Fitting a helical minibinder to CheD

How should a helix meet a surface where greasy side chains, exposed backbone and positive charges lie close together? Burying a polar group costs it water, and a nonpolar group has to fit. That is the problem posed by this site on the probable chemoreceptor glutamine deamidase CheD from unclassified Candidatus Margulisiibacteriota. All structures and binding changes here are computed, not measured.

Target: MTEMVISVGLGEVHVSKDPSVVLAAHGLGSCIGLLAYDPIHKIGGLAHILLPDSTIIKVCDNKGKFADTAIPYLIELMKGQGAIQINLMIKIAGGAQMFAVPGMNSKMNIGEKNIIAVKRALSQVNLKIKAEEVGGHTGRTVKLFVKDGTSLIRTAGLNEKVF

Starting 78-residue binder: DEEEIIEFAILFDNEFSELLDEYDEDDEDVDDIVDDFIEKFFEKYEGDFKPDLFSPEIREALRDEAAEQLKKLKEKLQ

The predicted pose of the binder on its target:
Amino acid sequence: MTEMVISVGLGEVHVSKDPSVVLAAHGLGSCIGLLAYDPIHKIGGLAHILLPDSTIIKVCDNKGKFADTAIPYLIELMKGQGAIQINLMIKIAGGAQMFAVPGMNSKMNIGEKNIIAVKRALSQVNLKIKAEEVGGHTGRTVKLFVKDGTSLIRTAGLNEKVF
Amino acid sequence: DEEEIIEFAILFDNEFSELLDEYDEDDEDVDDIVDDFIEKFFEKYEGDFKPDLFSPEIREALRDEAAEQLKKLKEKLQ
């Protein structure tokens, strides 16, 4: 039985109830991968969030880029598939600071700001985080198995693990 | 202005993290891998961001940090 991996790109939000689907967010540096799963209805969602707040830059048409817009949007899409918000199990990963570049150091602290913003947006919709692998200086990749909600994380140089 | 710097940094972090995730301790030289990555990244995004971000000084700083990270990864895998 072959799994179908769907890569959730920068600023994208994907939802599925197809048990053959694995949602993946690759190369989480300062970005946040937000995994949502309804274990009752077997519905998975993944958001690849870039920025903490839609007011940091001029409004764009991509709700998935910002923590404050992506999280409500992900929940809306999951509910449209039949998910129940109170059932959602939430996991987050990313928010690292991988590089310190001359002339850009004061602007490069976006990973920490993303962590704070994601937690704030989740609190505003009354969702608690079940697991988190955030911060630090290393990149990560996450996978969410729609079949059963299994969540995997791989940090560069380490074996993939359940989180 | 600040927005461009942040977007540039996000793209660089993301693409390099994908390279590290796919890295295998094969026969390729770390410096060759990093130089190729930096060249392709700068070519891909030149014109999308203000020219200051593509200066030789920033390029060299990013290359040096990337090489250090990949060397540490290679050592960890050995």

Each design edits the best binder so far, called the parent. Binder positions 2 to 21 lie on helix 1, and 65 to 77 on helix 3.

The first design combines Glu3Asp, Asp21His and Leu77Val. Glu3 rests on target Ile56 and Ile57, Leu77 on target Gly157, and Asp21 hydrogen-bonds to target Thr141 and salt-bridges target Arg154. Predicted affinity falls sharply. His21 keeps hydrogen bonds but loses the salt bridge, while the shortened residues 3 and 77 only graze their partners. The blame cannot be divided.

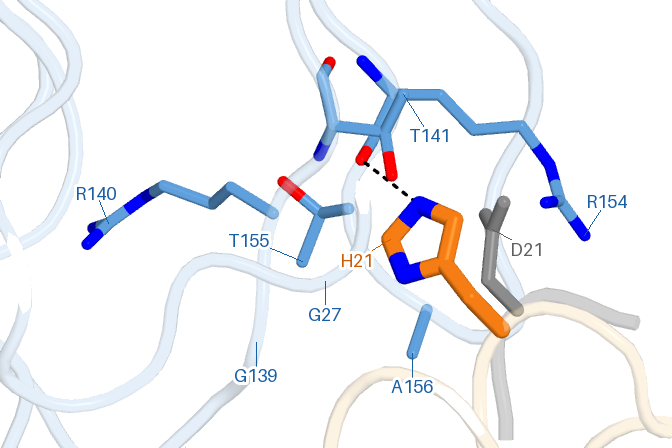
Asp21His beside target Arg140, Thr141 and Arg154, with the old side chain gray, the new one orange and the target blue. Each close-up shows one of several predicted models, with close polar atoms joined by dashes; the text counts only contacts that most of the models share.

Phe8Met, Ala9Lys and Leu73His change two residues without steady target contacts and a leucine that brushes target Ala156 and Gly157. Predicted binding is greatly reduced. No reliable complex emerges, so contacts offer no explanation.

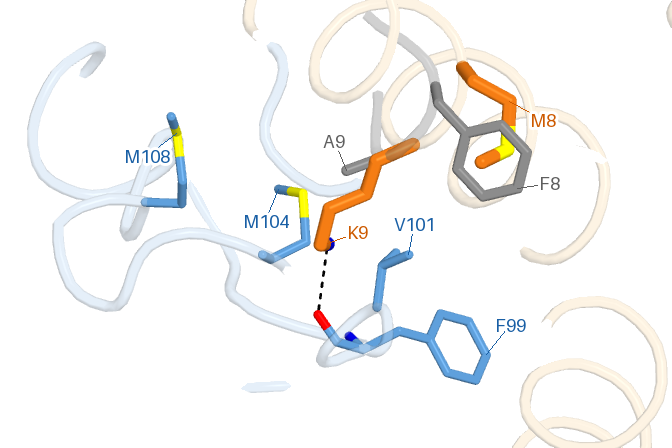
Ala9Lys and Phe8Met near target Phe99, Val101 and Met104.

Glu18Asp shortens a side chain lying against target His26. It is expected to hurt. Asp18 only skims His26 and neighboring Gly27; since the charge is the same, lost reach is the likely cause.

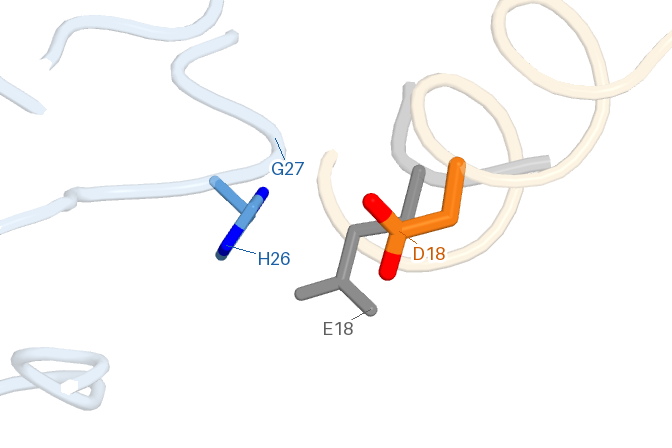
Glu18Asp with target His26 and Gly27.

Next come Ala9Glu, Phe12Ile and Leu20Val. Ala9 has no steady partner, Phe12 sits against target Phe99, and Leu20 lightly touches target Met98 and Ala156. The set is predicted to be strongly deleterious. The binder's placement becomes uncertain. Two β-branched residues might weaken helix 1, but no edit is isolated.

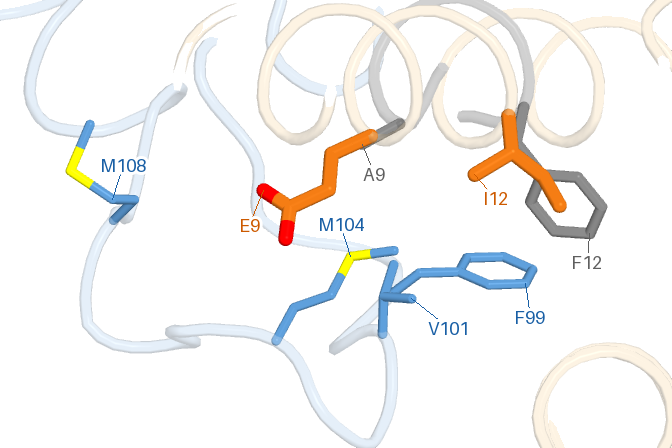
Ala9Glu and Phe12Ile near target Phe99, Val101 and Met104.

Leu73Ile alters the residue brushing target Ala156 and Gly157. Predicted binding is essentially unchanged. Ile73 sits more firmly against both, so added contact here does not necessarily pay.

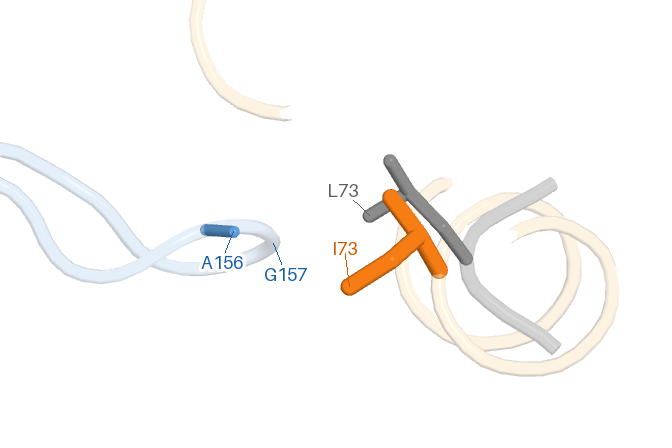
Leu73Ile with target Ala156 and Gly157.

Asp13Tyr replaces a small acid nestled against target Gly29, Met98 and Phe99. Predicted affinity falls. Tyr13 gains a hydrogen bond to the backbone of target Gly139 but leaves Met98, and binder Ile10, Ser17 and Glu65 also lose contacts. The ring probably crowds its neighbors out of position.

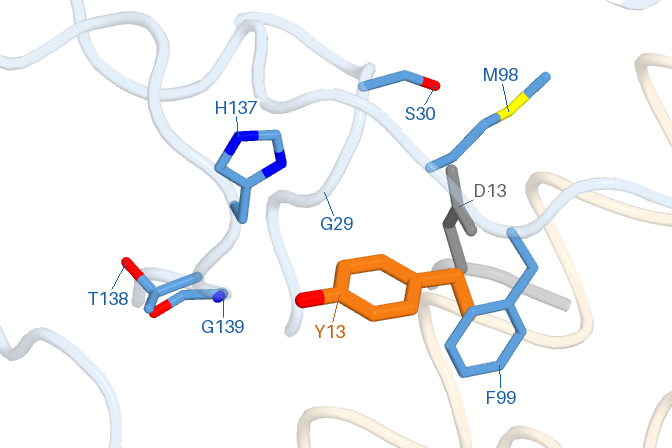
Asp13Tyr among target Gly29, Met98, Phe99 and Gly139.

Ala9Thr, Phe12Gln and Leu73Phe revisit the alanine without a partner, the ring on target Phe99 and the leucine near target Ala156 and Gly157. Together they are expected to hurt. Thr9 grazes target Met104, Gln12 stays on Phe99, and Phe73 presses on Ala156 and Gly157. Binder Gln69 loses its hydrogen bond to the backbone of target Met98, which may contribute.

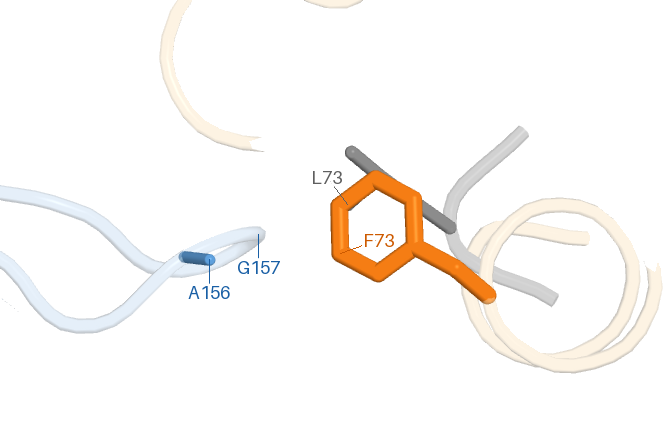
Leu73Phe with target Ala156 and Gly157.

Asp21Trp, Glu65Leu and Ala66Ile are tried together. Asp21 holds target Thr141 and Arg154; Glu65 and Ala66 touch target Phe99, and Glu65 hydrogen-bonds to the backbone of target Ala100. Predicted affinity falls steeply. The binder finds no dependable position. Excess bulk is plausible, though no contacts confirm it.

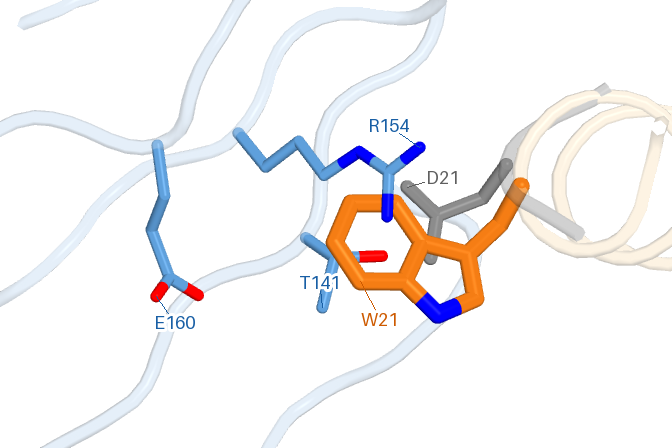
Asp21Trp laid onto the parent's pose, near target Thr141, Arg154 and Glu160.

Glu3Phe puts a ring where glutamate meets target Ile56 and Ile57. It is predicted to be neutral. Phe3 touches only Ile56, suggesting that this spot tolerates an aromatic group without requiring one.

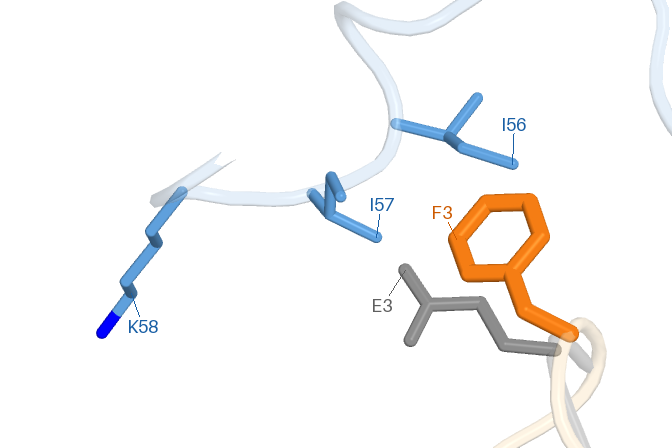
Glu3Phe beside target Ile56, Ile57 and Lys58.

Another design makes Asn14Pro, Phe16Arg and Lys76Leu. Asn14 touches target Leu10 and hydrogen-bonds to the backbone of target His26 and Gly27, Phe16 leans on target Phe99, and Lys76 skims target residues 156 to 158. Predicted binding is severely reduced. No trustworthy arrangement remains. Proline is a natural suspect, since it disrupts helices and cannot donate hydrogen bonds, but it is not tested alone.

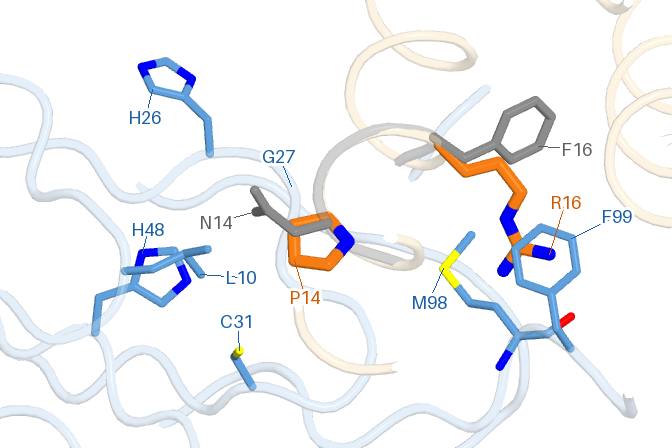
Asn14Pro and Phe16Arg laid onto the parent's pose, near target His26, Gly27 and Phe99.

Leu11Phe, Glu65Leu and Gln69Met change a leucine grazing target Leu10 and the residues that hydrogen-bond to the backbone of target Ala100 and Met98, respectively. The combination is predicted to be deleterious. Phe11 settles on Leu10, and Leu65 and Met69 on target Phe99, but both hydrogen bonds vanish. The extra packing apparently fails to compensate.

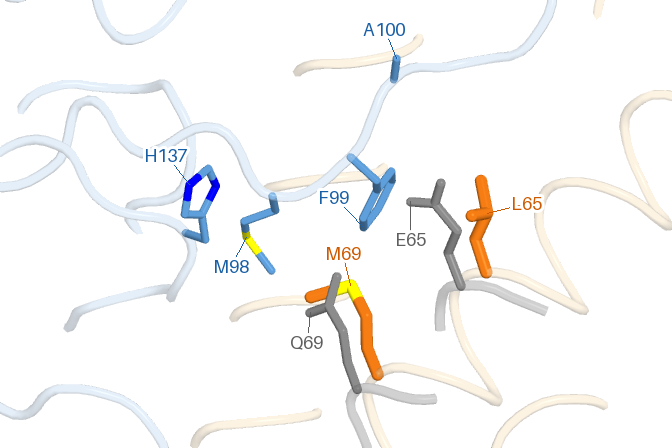
Gln69Met and Glu65Leu with target Met98, Phe99 and Ala100.

Asp21Leu removes the carboxylate that pairs with target Thr141 and Arg154. Predicted affinity rises, and this becomes the parent. Leu21 fits against target Gly139, Arg140, Arg154, Thr155 and Ala156, while its backbone still hydrogen-bonds to Arg154. Arginines have long hydrocarbon stems, and covering this patch seems worth more than the salt bridge.

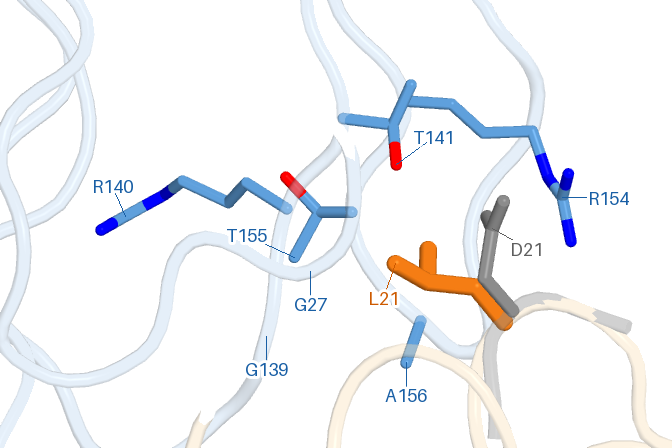
Asp21Leu among target Gly139, Arg140, Arg154, Thr155 and Ala156.

Leu21Gln swaps that packed leucine for an amide of similar size. It is expected to hurt badly. Gln21 hydrogen-bonds to target Thr141 and the Arg154 backbone but loses the packing, supporting the idea that nonpolar fit matters most here. Leu21 stays.

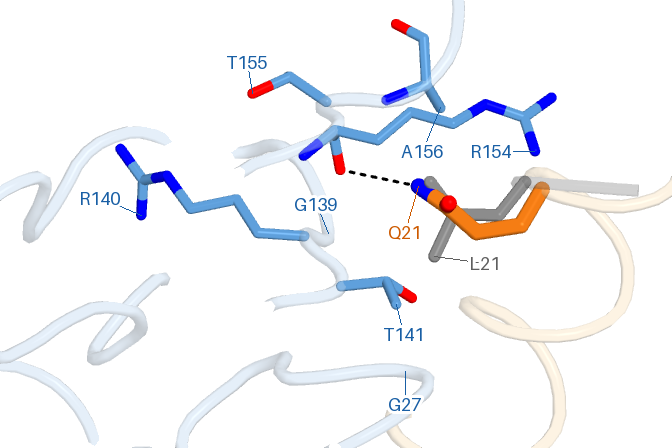
Leu21Gln with target Arg140, Thr141 and Arg154.

Phe12Leu, Ser17Ala and Gln69Arg follow. Phe12 touches target Phe99, Ser17 touches target Gly27 and Met98, and Gln69 hydrogen-bonds to the Met98 backbone. Predicted binding is about the same, and the parent is kept. Leu12 still meets Phe99, Ala17 retains only Gly27, and Arg69 keeps the hydrogen bond while adding one to target His137. Binder Glu7 loses its salt bridge to target Lys65, so gains and losses may cancel.

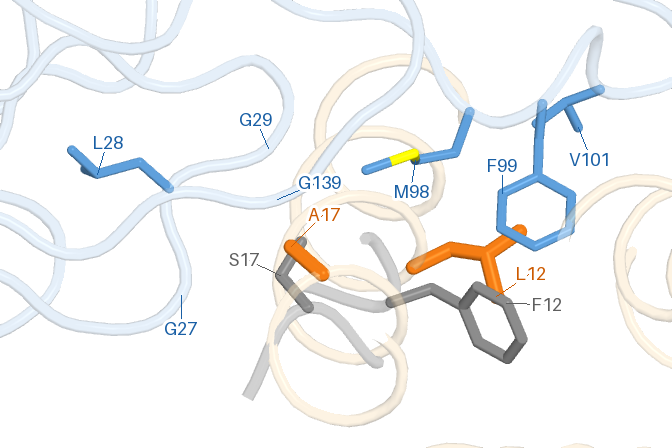
Ser17Ala and Phe12Leu near target Gly27, Met98 and Phe99.

Lys76Ile changes a residue with no steady target contact in this parent. Predicted affinity falls. Ile76 merely brushes target Gly157, which does not explain the loss; an exposed helical position may simply suit lysine better.

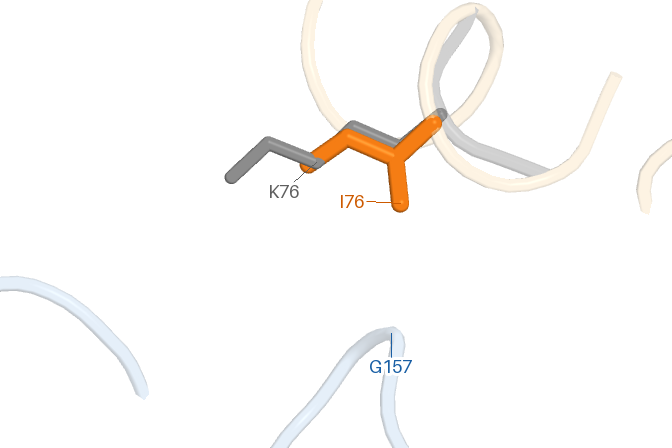
Lys76Ile near target Gly157.

Glu2Ile, Glu3Trp and Glu18Leu replace acids lying against target Met108, Ile57 and His26, respectively. Predicted binding is improved, and all three edits carry forward. Ile2 meets target Met104, Trp3 meets target Ile56, and Leu18 covers target His26 and Gly27. Binder Ile5 and Phe8 also reach target Pro102. Nonpolar groups probably bury more cheaply here than carboxylates, though no single edit can take the credit.

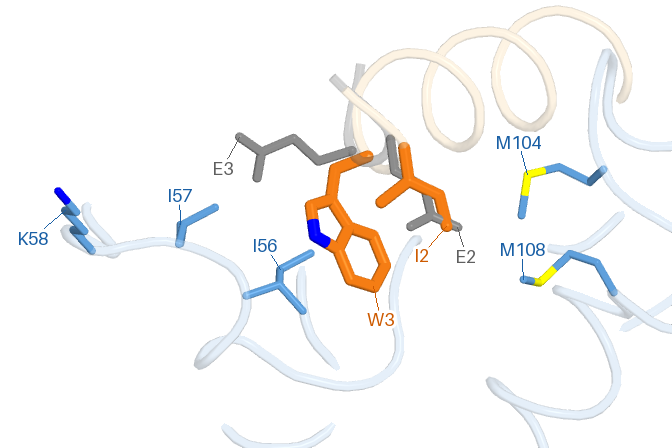
Glu3Trp and Glu2Ile near target Ile56, Ile57, Met104 and Met108.

Ile10Val, Asn14Ser and Gln69Leu alter the isoleucine on target Leu50, Leu51 and Ile110, the asparagine bonded to the backbone of target His26 and Gly27, and the glutamine bonded to that of target Met98. The set is predicted to be neutral, so the parent stands. Val10 loses Leu51, Ser14 keeps the Gly27 bond but not the His26 one, and Leu69 trades its bond for packing on Met98 and target Phe99, perhaps offsetting those losses.

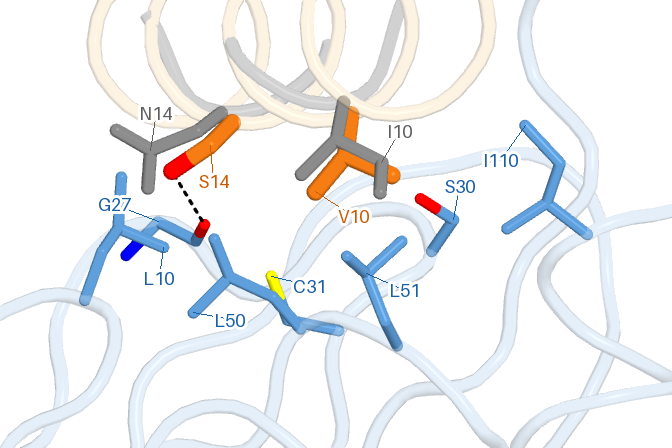
Ile10Val and Asn14Ser near target Gly27, Leu50, Leu51 and Ile110.

The best design carries Glu2Ile, Glu3Trp, Glu18Leu and Asp21Leu. Its interface is modelled with confidence, and its predicted binding is much better than the starting binder's.

Final sequence: DIWEIIEFAILFDNEFSLLLLEYDEDDEDVDDIVDDFIEKFFEKYEGDFKPDLFSPEIREALRDEAAEQLKKLKEKLQ

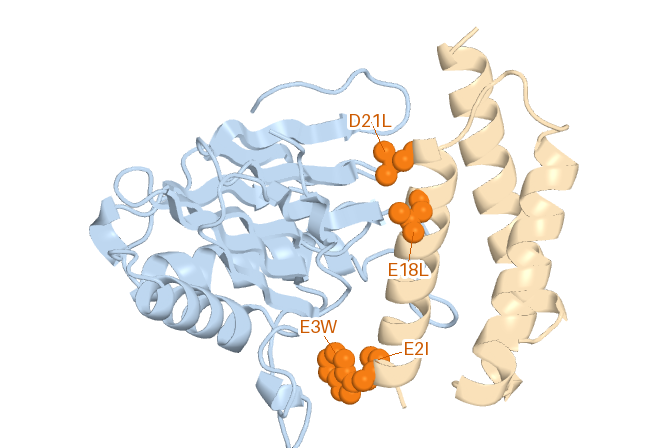
The final complex, with the target pale blue, the binder pale orange and the changed side chains as orange spheres.

The predictions favor a binder that rests mainly on helix 1. The clearest preference is leucine at 21, against the target's Arg140 and Arg154 patch, over aspartate or glutamine. Nonpolar residues at 2, 3 and 18 are favored as a group. The best design also keeps aliphatic residues at 6 and 10 on target Ile110, and surrounds target Phe99 with hydrophobic side chains at 12, 16, 62 and 66.

Polar groups appear useful where they meet target backbone: Asp13 at Ser30, Asn14 at His26 and Gly27, and Glu65 at Ala100, although serine at 14 and leucine at 69 are tolerated in combination. The predictions argue against tyrosine at 13, aspartate at 18 and isoleucine at 76, and less certainly against proline at 14 or removing both helix 3 hydrogen bonds at once.